A site that mixes greasy and charged side chains poses a double problem: a binder must cover the nonpolar patches without stranding the polar groups beside them. Here the site belonged to a BRO1 domain-containing protein from Dothideomycetes, and the binder was a 65-residue miniprotein with two helices. All structures and effects on binding were computed from a model of the interface, not measured.

Target sequence: MQPPKQLSEADSRILTQVFDPESGPTKAEVIVDPFLPSDRQYHEEETVAKLRAREREAIVLIEQFEKEKPQTQSKADVFRAAVSILDGIVDQYPLYASARNNRAQLRRWMFGDRYMLCQPQIIAKPDRTSAGSAILEDLKSAVSWASPERSHDAVSPAQGKLLAQAYTQLAAVYYAAAKDLAMSKGAEVSVAEEIMDCSSDGLEEEASRLFYLGGLYRNEMAKALAVHTNPHAKLCGNIVKEAMRKEFASV

Starting binder sequence: SKDIEMNDDQLLRLLNMIKEEIRVTKRRLKKAKKKGGSKEYIEKLERDISLLEKIYEKYEKQYNQ

Here is the predicted structure of the unmutated complex.
Amino acid sequence: MQPPKQLSEADSRILTQVFDPESGPTKAEVIVDPFLPSDRQYHEEETVAKLRAREREAIVLIEQFEKEKPQTQSKADVFRAAVSILDGIVDQYPLYASARNNRAQLRRWMFGDRYMLCQPQIIAKPDRTSAGSAILEDLKSAVSWASPERSHDAVSPAQGKLLAQAYTQLAAVYYAAAKDLAMSKGAEVSVAEEIMDCSSDGLEEEASRLFYLGGLYRNEMAKALAVHTNPHAKLCGNIVKEAMRKEFASV
Amino acid sequence: SKDIEMNDDQLLRLLNMIKEEIRVTKRRLKKAKKKGGSKEYIEKLERDISLLEKIYEKYEKQYNQ
Repeated sequence: MQPPKQLSEADSRILTQVFDPESGPTKAEVIVDPFLPSDRQYHEEETVAKLRAREREAIVLIEQFEKEKPQTQSKADVFRAAVSILDGIVDQYPLYASARNNRAQLRRWMFGDRYMLCQPQIIAKPDRTSAGSAILEDLKSAVSWASPERSHDAVSPAQGKLLAQAYTQLAAVYYAAAKDLAMSKGAEVSVAEEIMDCSSDGLEEEASRLFYLGGLYRNEMAKALAVHTNPHAKLCGNIVKEAMRKEFASV
Repeated sequence: SKDIEMNDDQLLRLLNMIKEEIRVTKRRLKKAKKKGGSKEYIEKLERDISLLEKIYEKYEKQYNQ
């Protein structure tokens, strides 16, 4: 089985840009081709347009709830209505990345990022644990279905925006978990299975990598966060990045 | 734009993350100056703060429009 080439190439571009600004984005930034299908998996544009309209219906529910003063519906009722729309889309179109990205964002809106993947044991809640797992699954799936086969392949404008959002969301979730784990000092926490073997520094390093990928797809805020959130960038991270840069340079 | 997402929520979440990183980095800078940290480390922290503040200001204006 081949190693994930896009992951390896993305790591190389990060190290090059951090350690050698002169090399710049020779191929670093994504190439956008407006003639590619808006969704990588479902190429019938009328079908995709209808799916986007259904997603809009879900988002409008949230926007109306937030604009209402005083609010006449509970947040939980609005959440259930909106997520039900997105569930219907994903059930019928399981490879449609946009709905998975939006469903993850909706769960983040409902539950927040903090104390989700790493919860204090005494206040741990099963629905937050379930939400965290669902968010990770949806975002990883969205990235998987939207990613080009090779990291240098062009993407459509919508595909690039989707990847920027999905990578940035995934990064933000890991970033929050890293902070929660660091604050716990390891005592009395319920840690999600998906991060059970990770240290706080490891989670922040993974968040930094994912922020870089969001930045590759033109999210400037993610690019800035990628540089700053790497815990090893202070001292030890330069050693690791230098070793990876030397490895790519010998090729 | 035909984009279907909670753009304002994502932008606000990223702004809050940048604001927190500015706060943390300023605290680290204060400690580094007090403990006599290396000149290179102090200068890096100052550059990090400056970059983050520029990005925060740019996108805070965009969010409030």

Each variant was made from, and compared with, the best design so far, called the parent. Substitutions always refer to the binder.

Ile18Val trimmed a first-helix residue that rested on the target's Met221 and Leu225. It was predicted to improve binding and was kept. Valine only grazed those residues, but the binder shifted and its Leu14 reached the target's Phe211 and Leu225. The smaller side chain may have let its neighbor settle in.

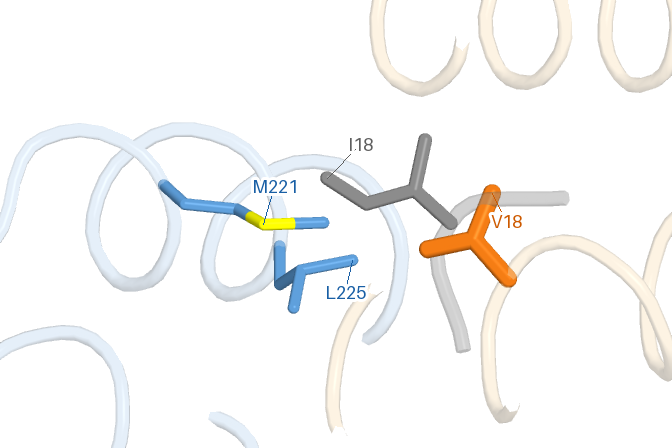
Ile18Val beside the target's Met221 and Leu225, with the old side chain gray, the new one orange and target residues blue. Each close-up shows one of several predicted models, with close polar atoms joined by dashes; the text counts only contacts that most of the models share.

Gln10Ile+Met17Leu+Tyr59Phe altered three contact points. Gln10 had hydrogen-bonded to the target's Gln105, Met17 had lain against its Tyr175, Phe211 and Leu225, and Tyr59 had hydrogen-bonded to its Glu220 backbone. The combination was predicted to be strongly beneficial and became the parent. Ile10 nestled among the target's Gln105, Gln165, Thr168 and Gln169, Leu17 met Arg114, Ala172 and Tyr175, and Phe59 stayed on Glu220 and Met221. The binder's Glu20 also paired with the target's Arg114. Nonpolar packing may have outweighed the lost hydrogen bonds, though no single substitution could be credited.

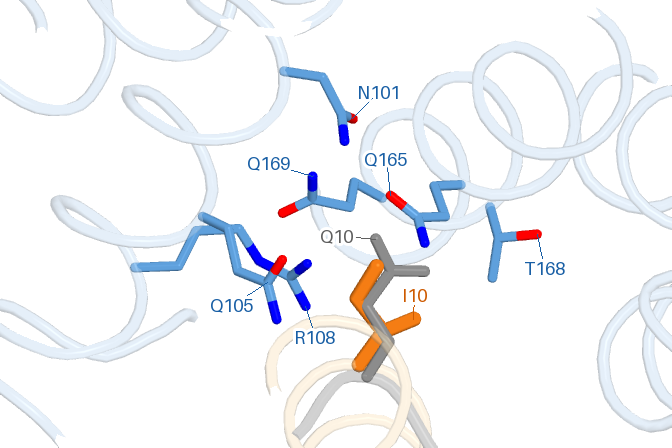
Gln10Ile among the target's Asn101, Gln105, Arg108, Gln165, Thr168 and Gln169.

Ile55Ser put a small polar group where the second helix leaned on the target's Ala224 and Leu225. The change was predicted to be very harmful. Serine touched only Met221, the binder moved, and its Ile10 lost much of its packing. Isoleucine's nonpolar bulk probably helped to seat both helices.

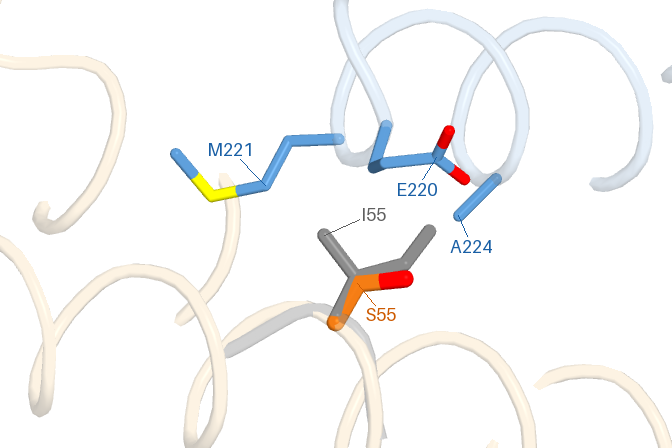
Ile55Ser near the target's Glu220, Met221 and Ala224, with the old binder laid onto the new pose.

Leu15Val shortened a side chain lying against the target's Met221. This was predicted to impair binding. Valine kept that contact, while the binder's Ile10 lost the target's Thr168. The contacts explained little, although β-branched valine generally suits a helix less well than leucine.

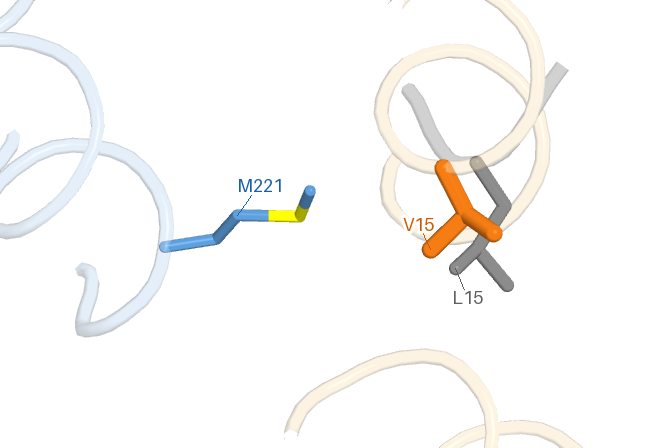
Leu15Val beside the target's Met221.

Glu21Gln removed the charge from a residue salt-bridged to the target's Lys179. It was predicted to be severely deleterious. No reliable binding arrangement emerged, so new contacts could not be read. Since the two side chains are nearly the same size, the negative charge was probably what mattered.

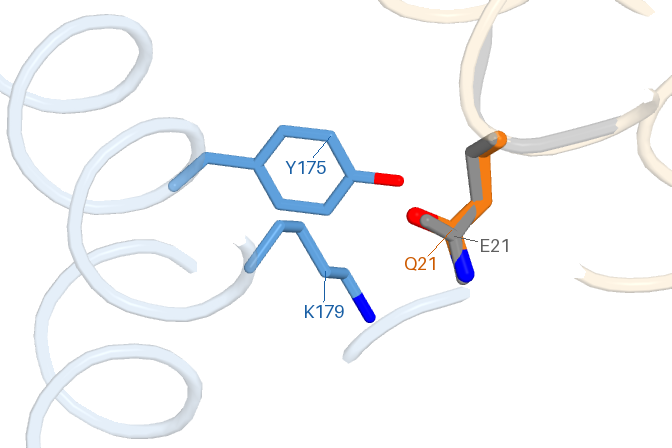
Glu21Gln near the target's Tyr175 and Lys179, with the variant laid onto the parent's pose.

Asp9Lys reversed the charge of a residue hydrogen-bonded to the target's Gln105. Binding was predicted to be greatly impaired. Lysine formed a salt bridge with the target's Glu66 instead, which apparently could not replace what the short acidic side chain had offered.

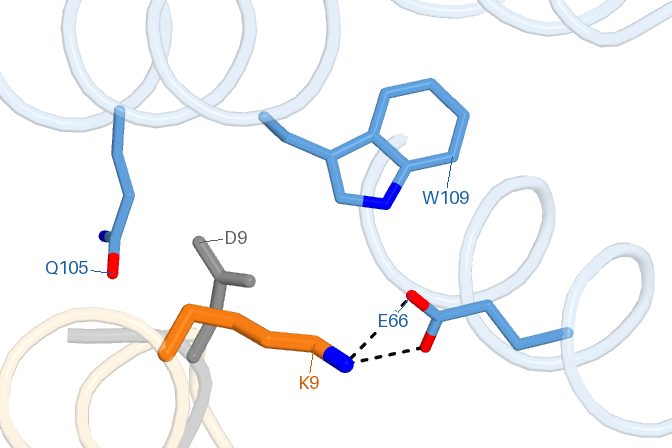
Asp9Lys near the target's Glu66, Gln105 and Trp109.

Ile55Phe brought an aromatic ring to the contact with the target's Ala224 and Leu225. It was predicted to be highly harmful. The ring kept both partners and added Met221, but the binder shifted, parting its Leu14 from the target's Thr168 and its Asp48 from His228. Taken with the serine result, this suggested a space that suited a medium-sized aliphatic group.

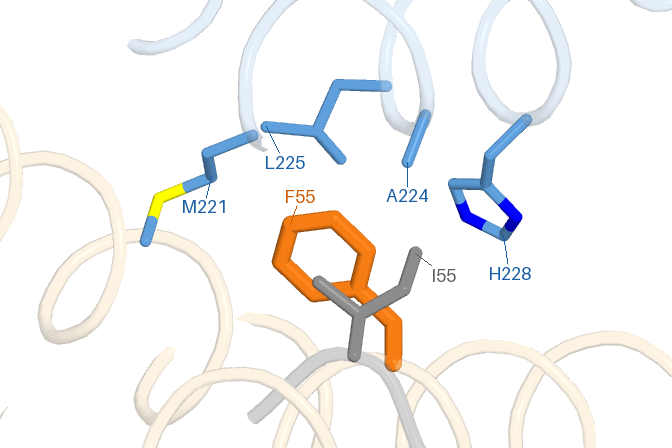
Ile55Phe among the target's Met221, Ala224, Leu225 and His228.

Leu11Pro replaced another neighbor of the target's Met221 and was predicted to impair binding severely. Proline made no lasting contact, and the binder's Asp9 lost its hydrogen bond to the target's Gln105. Lacking a backbone NH, proline probably disturbed the helix as well as removing the leucine's packing.

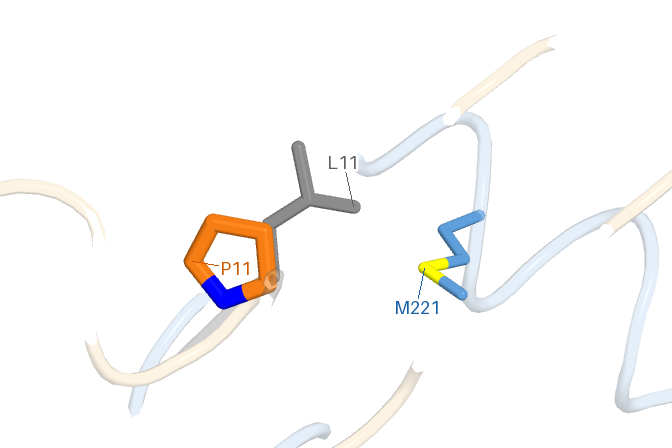
Leu11Pro near the target's Met221.

Glu43Arg reversed a second-helix charge that had no consistent partner on the target. The swap was predicted to be neutral and was not kept. Arginine found no partner either, as expected outside the interface.

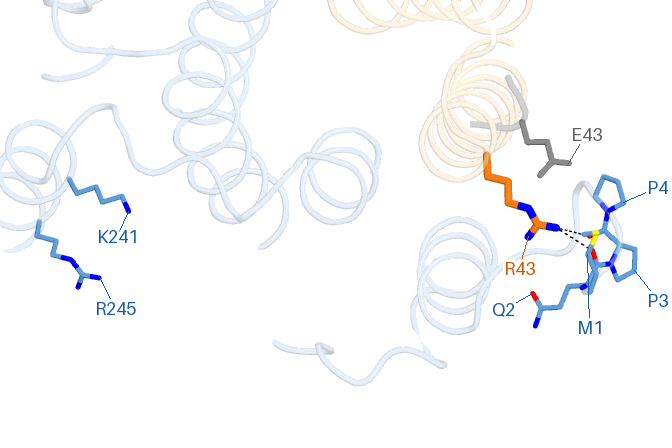
Glu43Arg with the target's Met1, Gln2, Pro3, Pro4, Lys241 and Arg245.

Asp9His+Leu14Thr+Phe59Arg changed the residue bonded to the target's Gln105, the leucine spanning its Thr168, Phe211, Met221 and Leu225, and the ring on its Glu220 and Met221. Together they were predicted to be strongly deleterious. In a shifted pose, His9 lay against the target's Glu63, while Thr14 and Arg59 each retained only Met221. Lost nonpolar coverage was a plausible cause, but the blame could not be divided.

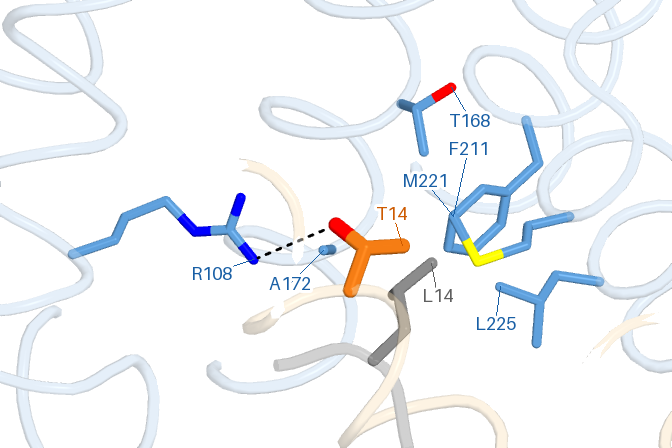
Leu14Thr among the target's Arg108, Thr168, Ala172, Phe211, Met221 and Leu225.

Glu21Asp shortened the acid paired with the target's Lys179 by one methylene group. It was predicted to be helpful and was carried forward. Aspartate kept the salt bridge and added hydrogen bonds to the target's Tyr175 and His228, while the second helix gained contacts with the target's Leu15 and Phe19. Unlike glutamine, it preserved the charge, and its shorter reach seemed to place the carboxylate among several donors.

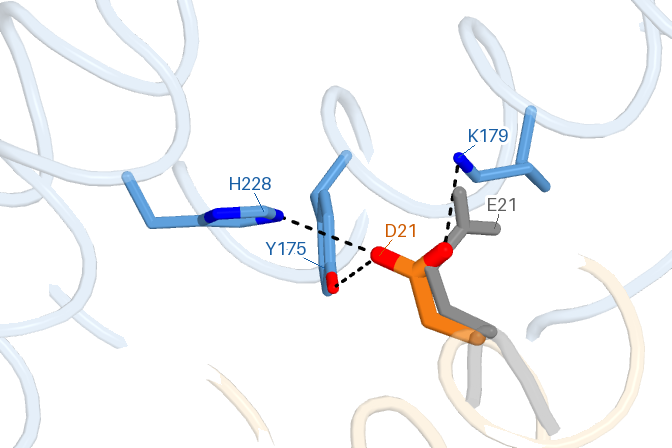
Glu21Asp with the target's Tyr175, Lys179 and His228.

Arg13Glu reversed a residue that lay along the target's Arg108 and Trp109 and hydrogen-bonded to the Arg108 backbone. This was predicted to be very harmful. Glutamate gained a salt bridge to Arg108 and a hydrogen bond to Gln105, but gave up the backbone bond and Trp109, and sat near the target's Asp113. Those losses and the like-charge repulsion probably outweighed the new pairing.

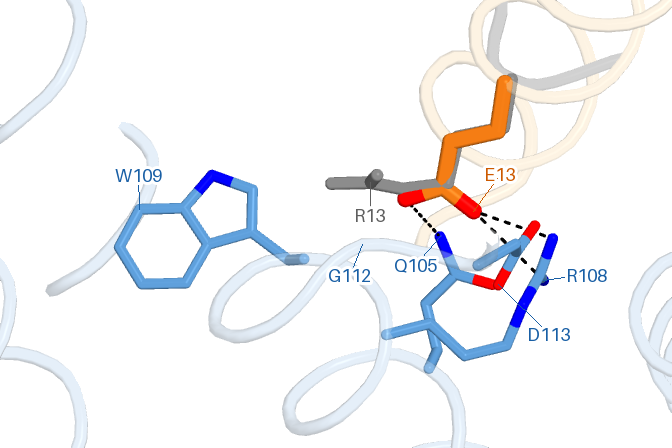
Arg13Glu near the target's Gln105, Arg108, Trp109, Gly112 and Asp113.

Glu20Asp shortened the partner of the target's Arg114. The change was predicted to be harmless, with no clear gain, and the parent stood. The salt bridge survived, suggesting that the flexible arginine could accommodate either length.

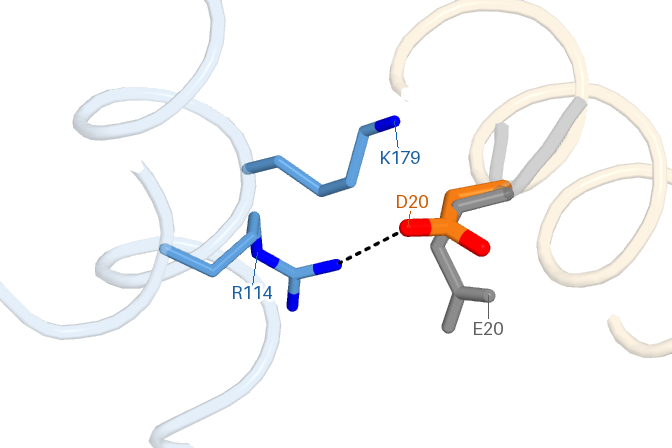
Glu20Asp near the target's Arg114 and Lys179.

Glu5Leu+Leu15Ser+Lys31Ala replaced a loop residue brushing the target's Glu63, a leucine on its Met221, and a lysine near its like-charged Lys185. The set was predicted to impair binding greatly. Leu5 just grazed the target's Ile59, Ser15 and Ala31 had no regular partners, and the binder shifted, its Leu14 leaving Met221. The earlier valine result made position 15 a suspect, though its effect was not isolated.

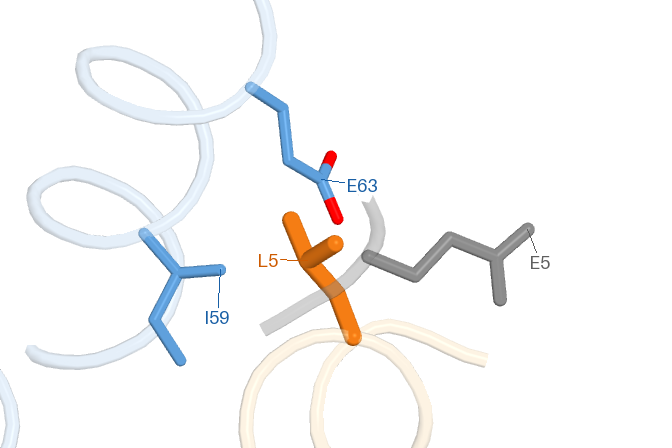
Glu5Leu near the target's Ile59 and Glu63.

Phe59Leu exchanged a ring touching the target's Val18, Glu220 and Met221 for a smaller aliphatic group. It was predicted to be markedly deleterious. Leucine held only Met221, and the binder's Leu14, Leu15 and Ile55 all lost that methionine. The broad ring may have organized the whole cluster.

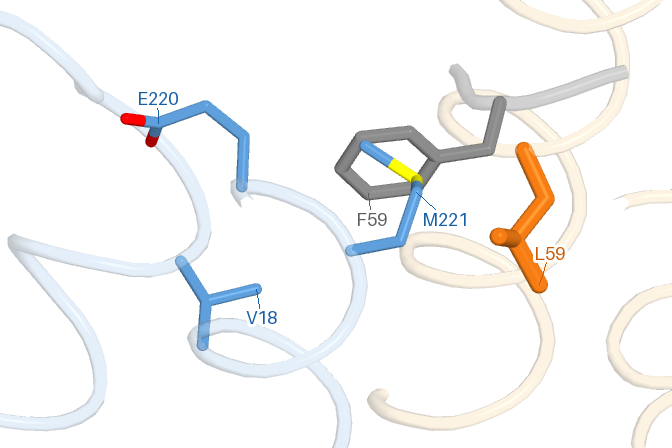
Phe59Leu with the target's Val18, Glu220 and Met221.

Glu5Thr altered the loop residue that skimmed the target's Glu63. Its effect was predicted to be neutral, and it was not adopted. Threonine touched the target's Asn102 and hydrogen-bonded to Gln165, while the binder's Asp9 lost its bond to Gln105. Gain and loss may have cancelled.

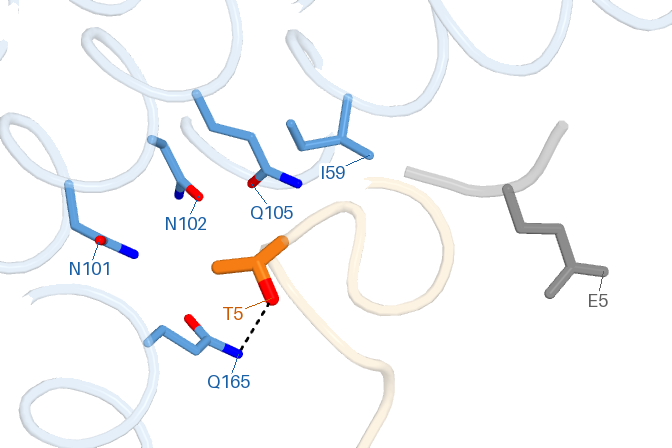
Glu5Thr near the target's Ile59, Asn101, Asn102, Gln105 and Gln165, with the old binder laid onto the new pose.

Leu52Val shortened a residue resting against the target's His228. It was predicted to do considerable harm to binding. Valine still reached the histidine, but the pose changed, and the binder's Asp48, Leu51 and Lys54 lost the target's His228, Leu15 and Phe19, respectively. Leucine's length or helix preference probably kept the second helix in position.

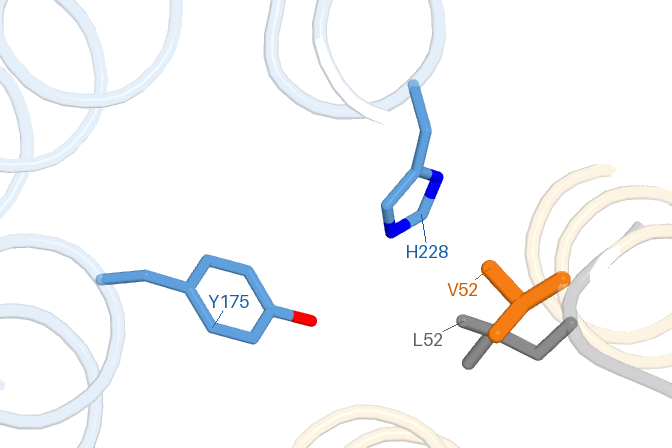
Leu52Val near the target's Tyr175 and His228.

The best design overall carried Gln10Ile+Met17Leu+Ile18Val+Glu21Asp+Tyr59Phe. It was predicted to bind far better than the starting design, through a confidently modelled interface.

Final binder sequence: SKDIEMNDDILLRLLNLVKEDIRVTKRRLKKAKKKGGSKEYIEKLERDISLLEKIYEKFEKQYNQ

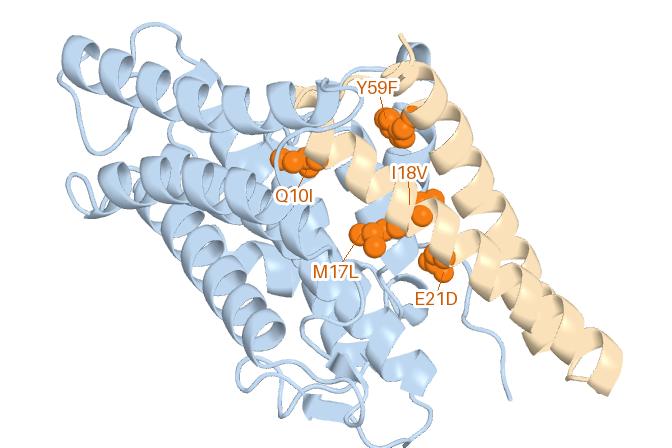
The whole final complex, with the target pale blue, the binder pale orange and side chains that differ from the start shown as orange spheres.

The predictions favored a closely fitted nonpolar cluster around the target's Met221, Ala224 and Leu225: leucine at binder positions 14 and 15, the smaller valine at 18, isoleucine at 55 and an aromatic ring at 59. Leu52 supported the second helix at the target's His228, and Ile10 and Leu17, favored as a set with Phe59, extended the packing along the first.

Around this cluster, they favored an acid at binder position 21, preferably aspartate, facing the target's Lys179, Tyr175 and His228. They also favored keeping Arg13 against the target's Arg108 and Trp109, and Asp9 near its Gln105. Either acid served at position 20, and positions 5 and 43 tolerated the single changes tried.

The changes predicted to weaken binding were neutralizing position 21, reversing the charge at 9 or 13, placing proline at 11, shrinking 15, 52 or 59, and making 55 either small and polar or large and aromatic. A new salt bridge or an extra contact did not compensate when the surrounding fit was lost.